Designing a nanobody against RssB

An aspartate on a loop of the target is the landmark of this site, ringed by side chains of the starting nanobody. The target is swarming motility regulation protein RssB from Pseudomonadota, possibly a single domain of it. Every structure and outcome here is a computed prediction, with no measured affinity behind it.

Target sequence: MASYWWTRRRASVALSQSEYRTLLALMQRRGRTVSREQLEHDVYGASVALESNTVAVYVHQLRRKLGDDLIETVHGYGYRIGQEGA

Starting nanobody: QVQLVESGGGLVQAGGSLRLSCGASGTTFSILLMGWYRQASGKQRELVASITDYGGTRYADSVKGRFTISRDNAKNTVYLQMNSLKPEDTAVYYCKALYLKPNVVEIYWGQGTQVTVSS

In silico complex, binder last:
């Protein structure tokens, strides 16, 4: 958790490109579960076969930076922003 | 300029209810998430409830079934209905909002509103 974001009334929190692309992929599919494979394609594109790092790392970093309340893990399926079925 | 203004705090007896409001002034554009955190004296700030712009909600286990978060997108305002209040709910309650910009998330906090629950 980035400690300084909660001690200020306003903060700008920088995201790496992979973190940003991960967040965008989830945002574009608000309310729907996005599979790990779909996230990998959104983040790495054509380089997905060369990257062994899971998008779980980027989800972890996003949770550390933004709080635990934005991204949900849908166990066995993937990740989601928002409530399913809405 | 975005500012968050909380209201609705106060003193209430155990078992009572309060409704908190948080308005985001000066903008109607994409707030990813609004929510409520609380901080009791001597403790870390903790999530109480949050709601996304799509209406997805999340609650701390300690408040499930008693608190309800809702959002009025036209007013850019989030509400926390707090029922069956307990002395353990005593804290300063802070509103939070997240905006997404290219490669940056902006995080806004309100100044806080005190909730005190007497036995």

Numbering runs sequentially along each chain and follows no antibody scheme. The aspartate is the target's Asp69. Nearby, the nanobody's CDR3 loop pairs backbone to backbone with the target's Arg9 to Leu15 stretch and reaches the helix bearing Tyr20 and Met27.

Each design is made from the best so far, called the parent sequence, and compared with it. Changed residues always belong to the nanobody, and the partners they touch belong to the target.

Q: Leu98 in CDR3 only grazes the target's Leu66 and Leu70. What does L98V do?

A: It is predicted to be harmful, and the parent sequence stays. The complex cannot be modelled reliably, so the new contacts are unknown. Valine is shorter and branches nearer the backbone, which may suit this hydrophobic spot less well.

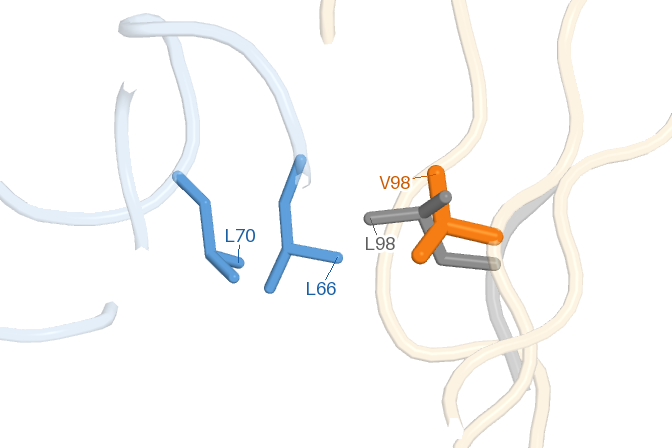
L98V beside Leu66 and Leu70, with the old side chain gray, the new one orange and target residues blue. Throughout, dashed lines are the polar contacts of just the one model drawn; only those that persist from model to model count as bonds in the text.

Q: Asn103 in CDR3 pairs with the backbone of Leu15, hydrogen-bonds to Gln17 and rests against Tyr20. How does N103D fare?

A: Predicted binding is weaker, and the change is dropped. Again no trustworthy pose emerges. Aspartate keeps the shape of asparagine but trades its hydrogen-bond donor for a charge; whether that causes the loss here is unclear.

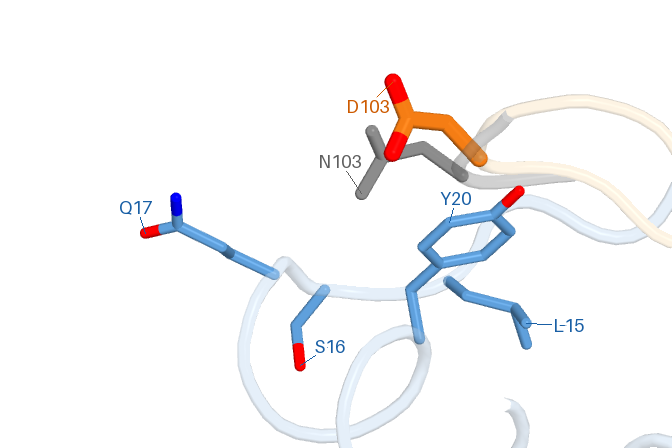
N103D near Leu15, Gln17 and Tyr20.

Q: Leu33 in CDR1 lies against Asp69 and Leu70, while Asn103 meets Leu15, Gln17 and Tyr20. What comes of L33Y/N103L?

A: The modelled interface improves, and this becomes the parent sequence. Tyr33 keeps both neighbors and adds a hydrogen bond to Asp69. Leu103 retains the backbone pairing and lies against Gln17 and Tyr20, giving up the hydrogen bond to Gln17. A hydroxyl suits a carboxylate and leucine suits an aromatic ring, so either change could be responsible.

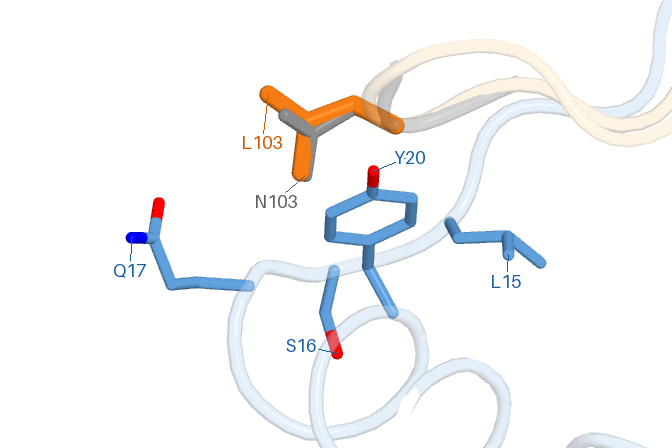
N103L with Leu15, Gln17 and Tyr20.

Q: Leu32 in CDR1 touches Met27, and Tyr54 in CDR2 leans on Arg30. What happens with L32I/Y54F?

A: The pair gives a predicted gain and is carried forward. Ile32 still touches Met27, and Phe54 now reaches it as well as Arg30. Elsewhere, the nanobody's Leu98 settles against Leu70. A ring without its hydroxyl may sit more comfortably by methionine, though the two changes cannot be separated.

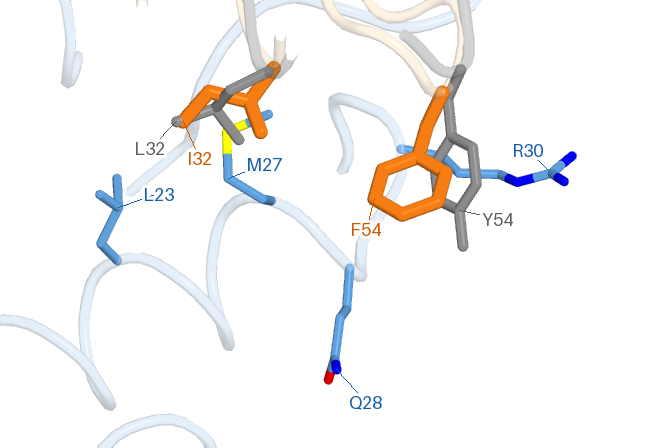
Y54F and L32I near Met27 and Arg30, with the old binder laid onto the new pose.

Q: Leu103 covers Gln17 and Tyr20. Val105, also in CDR3, pairs with the backbone of Val13 and touches Leu15 and Leu66. How does L103A/V105I compare?

A: It is a much poorer predicted binder and is set aside. Both backbone pairings survive, and Ile105 additionally reaches Leu23, but Ala103 touches neither Gln17 nor Tyr20. Uncovering the tyrosine may be costly, or isoleucine may crowd its pocket.

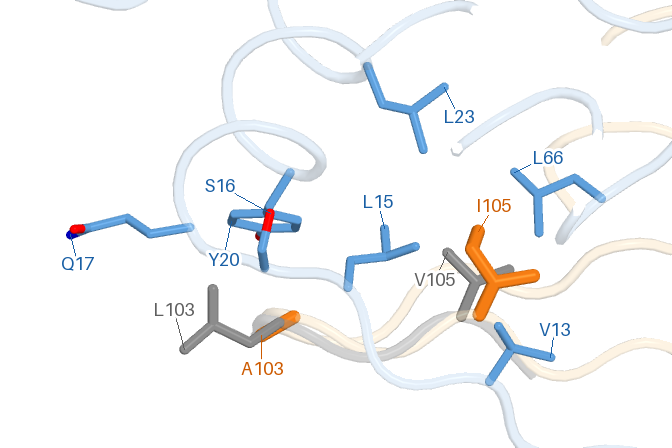
V105I and L103A among Val13, Leu15, Gln17, Tyr20, Leu23 and Leu66.

Q: Ile107 in CDR3 pairs with the backbone of Ala11 and sets its side chain against Val13 and Leu66. What is the effect of I107W?

A: The modelled interface deteriorates sharply, so isoleucine stays. Trp107 keeps all those contacts and also presses on Ala11. The contacts alone do not explain the loss, but the large, flat ring may fit poorly between strand and helix.

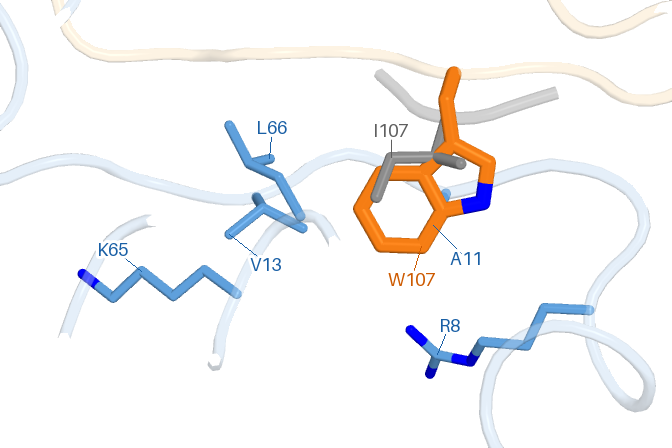
I107W beside Ala11, Val13 and Leu66.

Q: Leu103 rests on Gln17 and Tyr20, and Ile107 on Val13 and Leu66. Where does L103Q/I107T lead?

A: It leads to a large predicted loss, leaving the parent sequence in place. Gln103 keeps Tyr20 but loses Gln17, and Thr107 retains only its backbone pairing. Small, polar threonine is plausibly a poor match for the hydrophobic patch, although glutamine may share the blame.

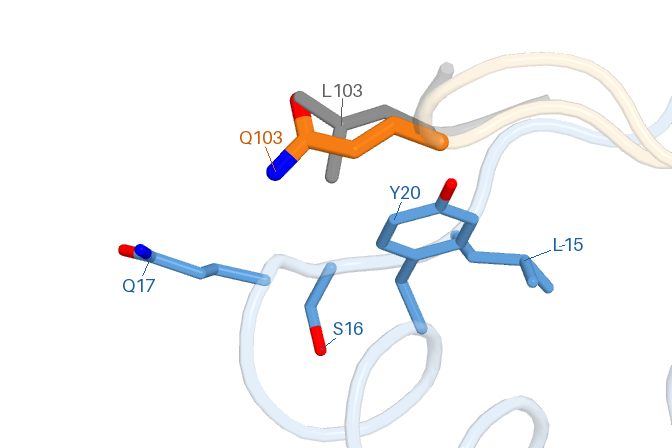
L103Q near Leu15, Gln17 and Tyr20.

Q: Thr57 in CDR2 pairs with the backbone of Gln83, and Tyr108 in CDR3 lies along Arg10. What about T57K/Y108P?

A: Predicted binding is far weaker, and neither change is kept. Lys57 merely brushes Gln83, Pro108 hardly reaches Arg10, and the nanobody's Arg58 no longer rests on Asp69. Proline generally fits strands badly and may strain this one, but the lost pairing at position 57 could matter too.

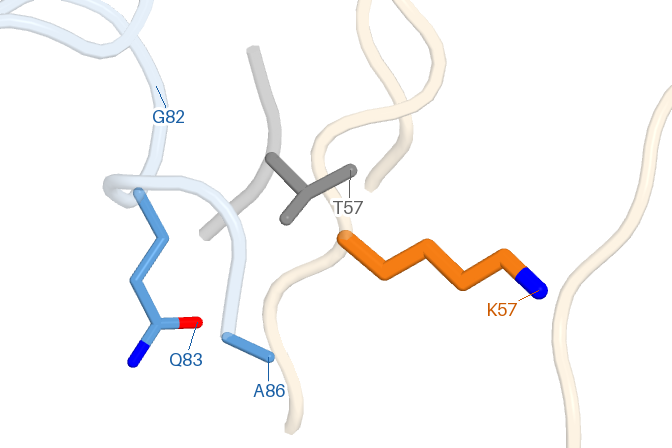
T57K beside Gly82, Gln83 and Ala86.

Q: Ile107 has its side chain against Val13 and Leu66. What does I107A do?

A: It is predicted to be very harmful and is discarded. Ala107 still pairs with the backbone of Ala11 but reaches neither hydrophobic partner. Since this is the only change, it suggests that the side chain contributes something backbone pairing cannot supply.

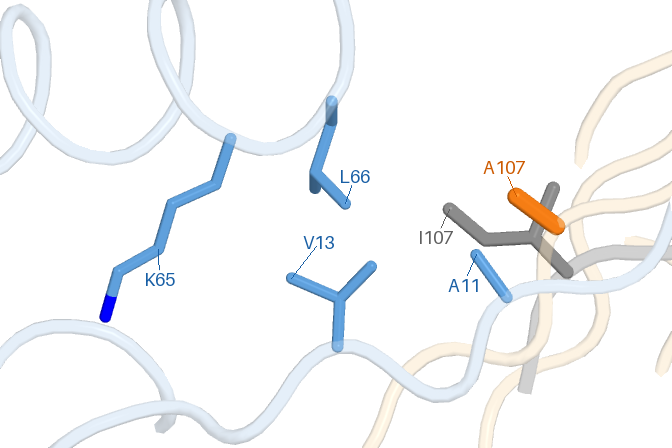
I107A with Ala11, Val13 and Leu66.

Q: Leu98 touches Leu70, and Ile107 touches Val13 and Leu66. How does the exchange L98I/I107L turn out?

A: It is a poorer predicted binder, so the parent sequence stands. Both new residues keep the same partners, and the contacts offer no explanation. Shape may matter: isoleucine at position 98, like valine earlier, branches right beside the backbone.

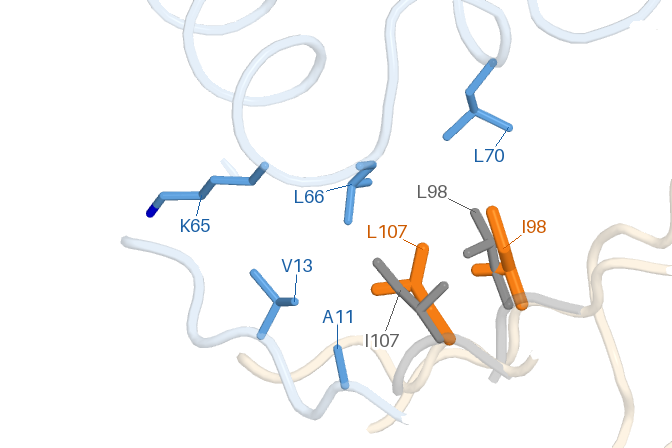
I107L and L98I near Val13, Leu66 and Leu70.

Q: Phe54 lies against Met27 and Arg30, and Ile107 against Val13 and Leu66. What follows from F54S/I107L?

A: The pair is predicted to be harmless but no help, and is not adopted. Ser54 keeps only Arg30, while Leu107 shows only its backbone pairing. That these lost contacts cost so little is unexplained, though leucine does preserve the size and hydrophobicity of isoleucine. Its tolerance here hints that L98I caused the previous loss.

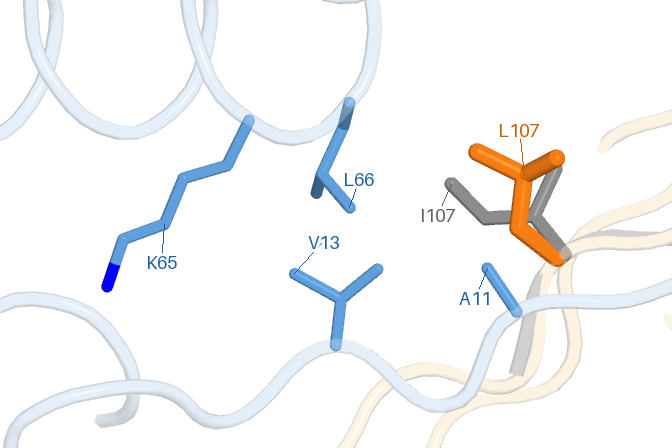
I107L beside Ala11, Val13 and Leu66.

Q: Glu106 in CDR3 forms a salt bridge with Arg10 and both touches and hydrogen-bonds to Ser12. Tyr108 lies along Arg10. What is the result of E106F/Y108D?

A: The modelled interface deteriorates, and both changes are dropped. Phe106 touches Ser12 without a hydrogen bond, and Asp108 takes over the salt bridge to Arg10. The relocated charge may not make up for losing the bond to serine or the tyrosine ring alongside arginine.

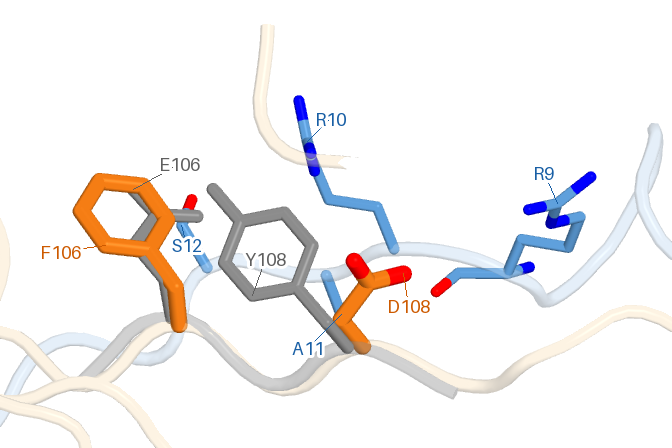
E106F and Y108D near Arg10 and Ser12.

Q: Glu106 engages both Arg10 and Ser12. How does E106D fare?

A: Predicted binding is stronger, and this becomes the parent sequence. Asp106 keeps the hydrogen bond to Ser12 but makes no salt bridge, so that bridge appears dispensable. The contacts do not account for the gain; perhaps a shorter side chain gives up less freedom in bonding to serine.

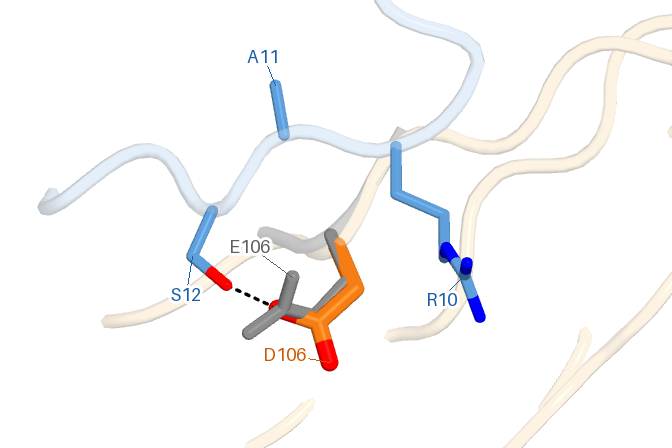
E106D with Arg10, Ala11 and Ser12.

Q: Tyr33 hydrogen-bonds to Asp69 and touches Leu70, while Thr52 in CDR2 skims Ile81 and Gly82. What does Y33Q/T52V bring?

A: Predicted binding is about level, and the parent sequence is retained. Gln33 bonds to both the side chain and backbone of Asp69 and still touches Leu70. Val52 lightly meets Leu70, Ile81 and Gly82. The nanobody's Asp53 gains a salt bridge to Arg30 while its Thr57 loses the pairing with Gln83, so gains and losses may cancel.

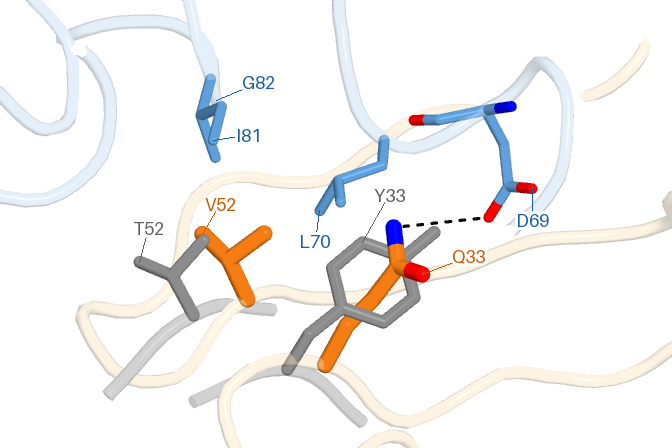
Y33Q and T52V near Asp69, Leu70, Ile81 and Gly82.

Q: Phe54 now touches Met27, Arg30 and Gly31, and Leu103 rests on Gln17 and Tyr20. What happens with F54D/L103D?

A: The prediction is essentially unchanged, and the pair is not carried forward. Asp54 keeps only Arg30, and Asp103 keeps Tyr20 and its backbone pairing. The nanobody's Asp53 forms a salt bridge with Arg30, which may compensate. Aspartate at position 103 was a predicted loss in the starting sequence, so its effect seems to depend on context.

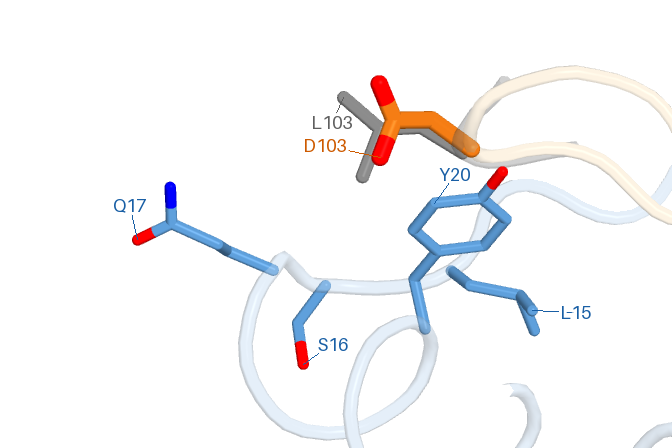
L103D beside Leu15, Gln17 and Tyr20.

Q: Tyr33 bonds to Asp69 and touches Leu70. What does Y33Q do alone?

A: It gives a predicted loss, so tyrosine stays. Gln33 again adds a bond to the backbone of Asp69, but the nanobody's Tyr37, Phe54 and Thr57 lose contacts with Asp69, Met27 and Gln83, respectively. The ring may help hold this face in position. The comparison also suggests that T52V offset the cost earlier.

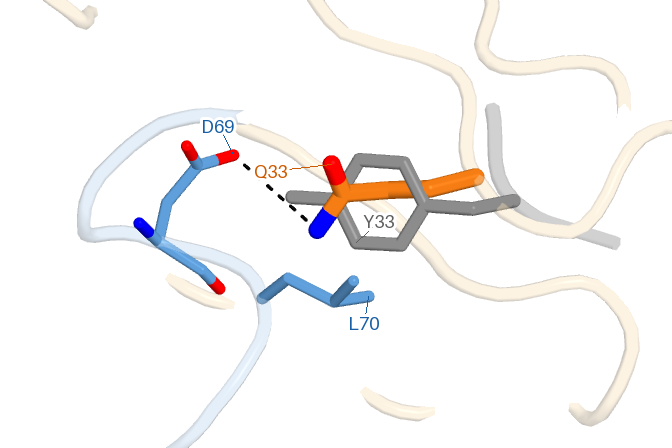
Y33Q with Asp69 and Leu70.

Q: Leu100 in CDR3 touches Tyr20, as does Leu103, which also meets Gln17. How does L100F/L103V compare?

A: It is a far poorer predicted binder and is not kept. The binder's placement is too uncertain to read contacts from. A bulkier residue at 100 and a shorter one at 103 may upset the fit around Tyr20, but neither is tested alone.

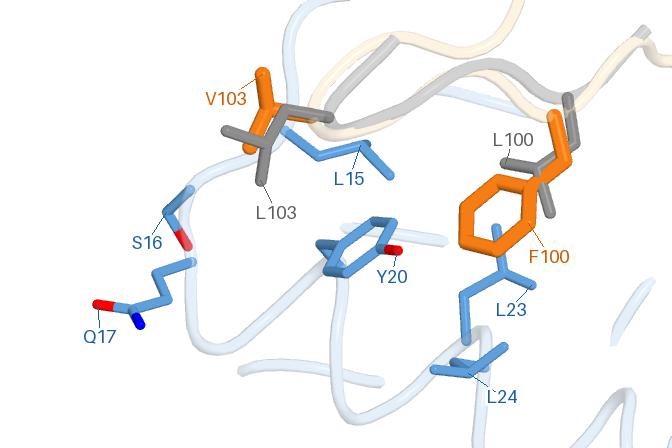
L103V and L100F near Gln17, Tyr20, Leu23 and Leu24.

Q: Tyr33 bonds to Asp69 and touches Leu70, while Val104 in CDR3 hardly meets Ser12 and Val13. What comes of Y33H/V104W?

A: Predicted binding is much weaker, and the parent sequence remains. His33 keeps Leu70 but loses the hydrogen bond, and Trp104 spreads over Ser12, Val13 and Ala14. The missing bond to Asp69 may be responsible, or the added bulk may disturb the paired strands.

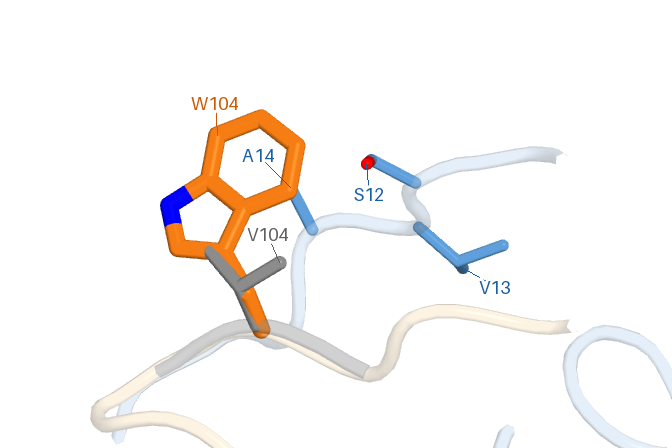
V104W beside Ser12, Val13 and Ala14.

The best design overall carries L32I/L33Y/Y54F/N103L/E106D. It is a far better predicted binder than the starting nanobody, and its interface is modelled with confidence.

Final nanobody: QVQLVESGGGLVQAGGSLRLSCGASGTTFSIIYMGWYRQASGKQRELVASITDFGGTRYADSVKGRFTISRDNAKNTVYLQMNSLKPEDTAVYYCKALYLKPLVVDIYWGQGTQVTVSS

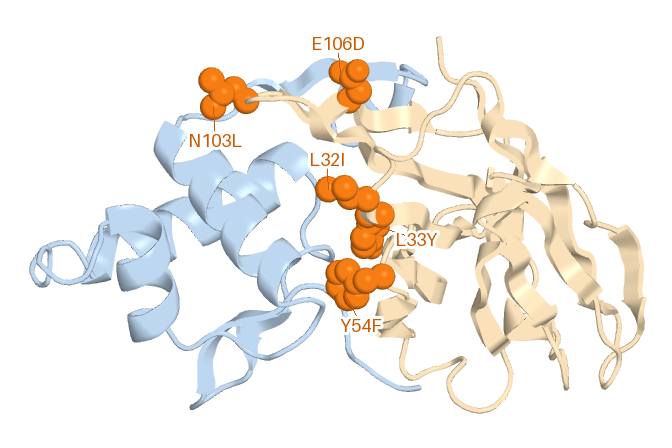
The whole final complex, with the target pale blue, the binder pale orange and side chains that differ from the start as orange spheres.

The predictions favor a binder whose CDR3 pairs with the target's edge strand, through backbone bonds from positions 103, 105, 107 and 109. They favor a medium-sized aliphatic side chain at 107, facing the target's Val13 and Leu66: isoleucine serves, and leucine can be tolerated. Aspartate is preferred to glutamate at 106, facing Ser12, and leucine is best retained at 98, beside Leu70. The best model also has Leu100 and Leu103 against the target's Tyr20, Val105 against Leu15 and Leu66, and Tyr108 along Arg10, though the evidence for these comes from combined changes.

Around the target's Asp69, the predictions favor tyrosine at binder position 33, offering both a ring and a hydrogen-bond donor, with support from the binder's Tyr37, Leu47 and Arg58. Position 54 appears more forgiving. They disfavor very small or very bulky residues at 107 and branching next to the backbone at 98, and they give reason for caution with proline in the paired strand. Extra contacts or hydrogen bonds do not by themselves make a better predicted binder.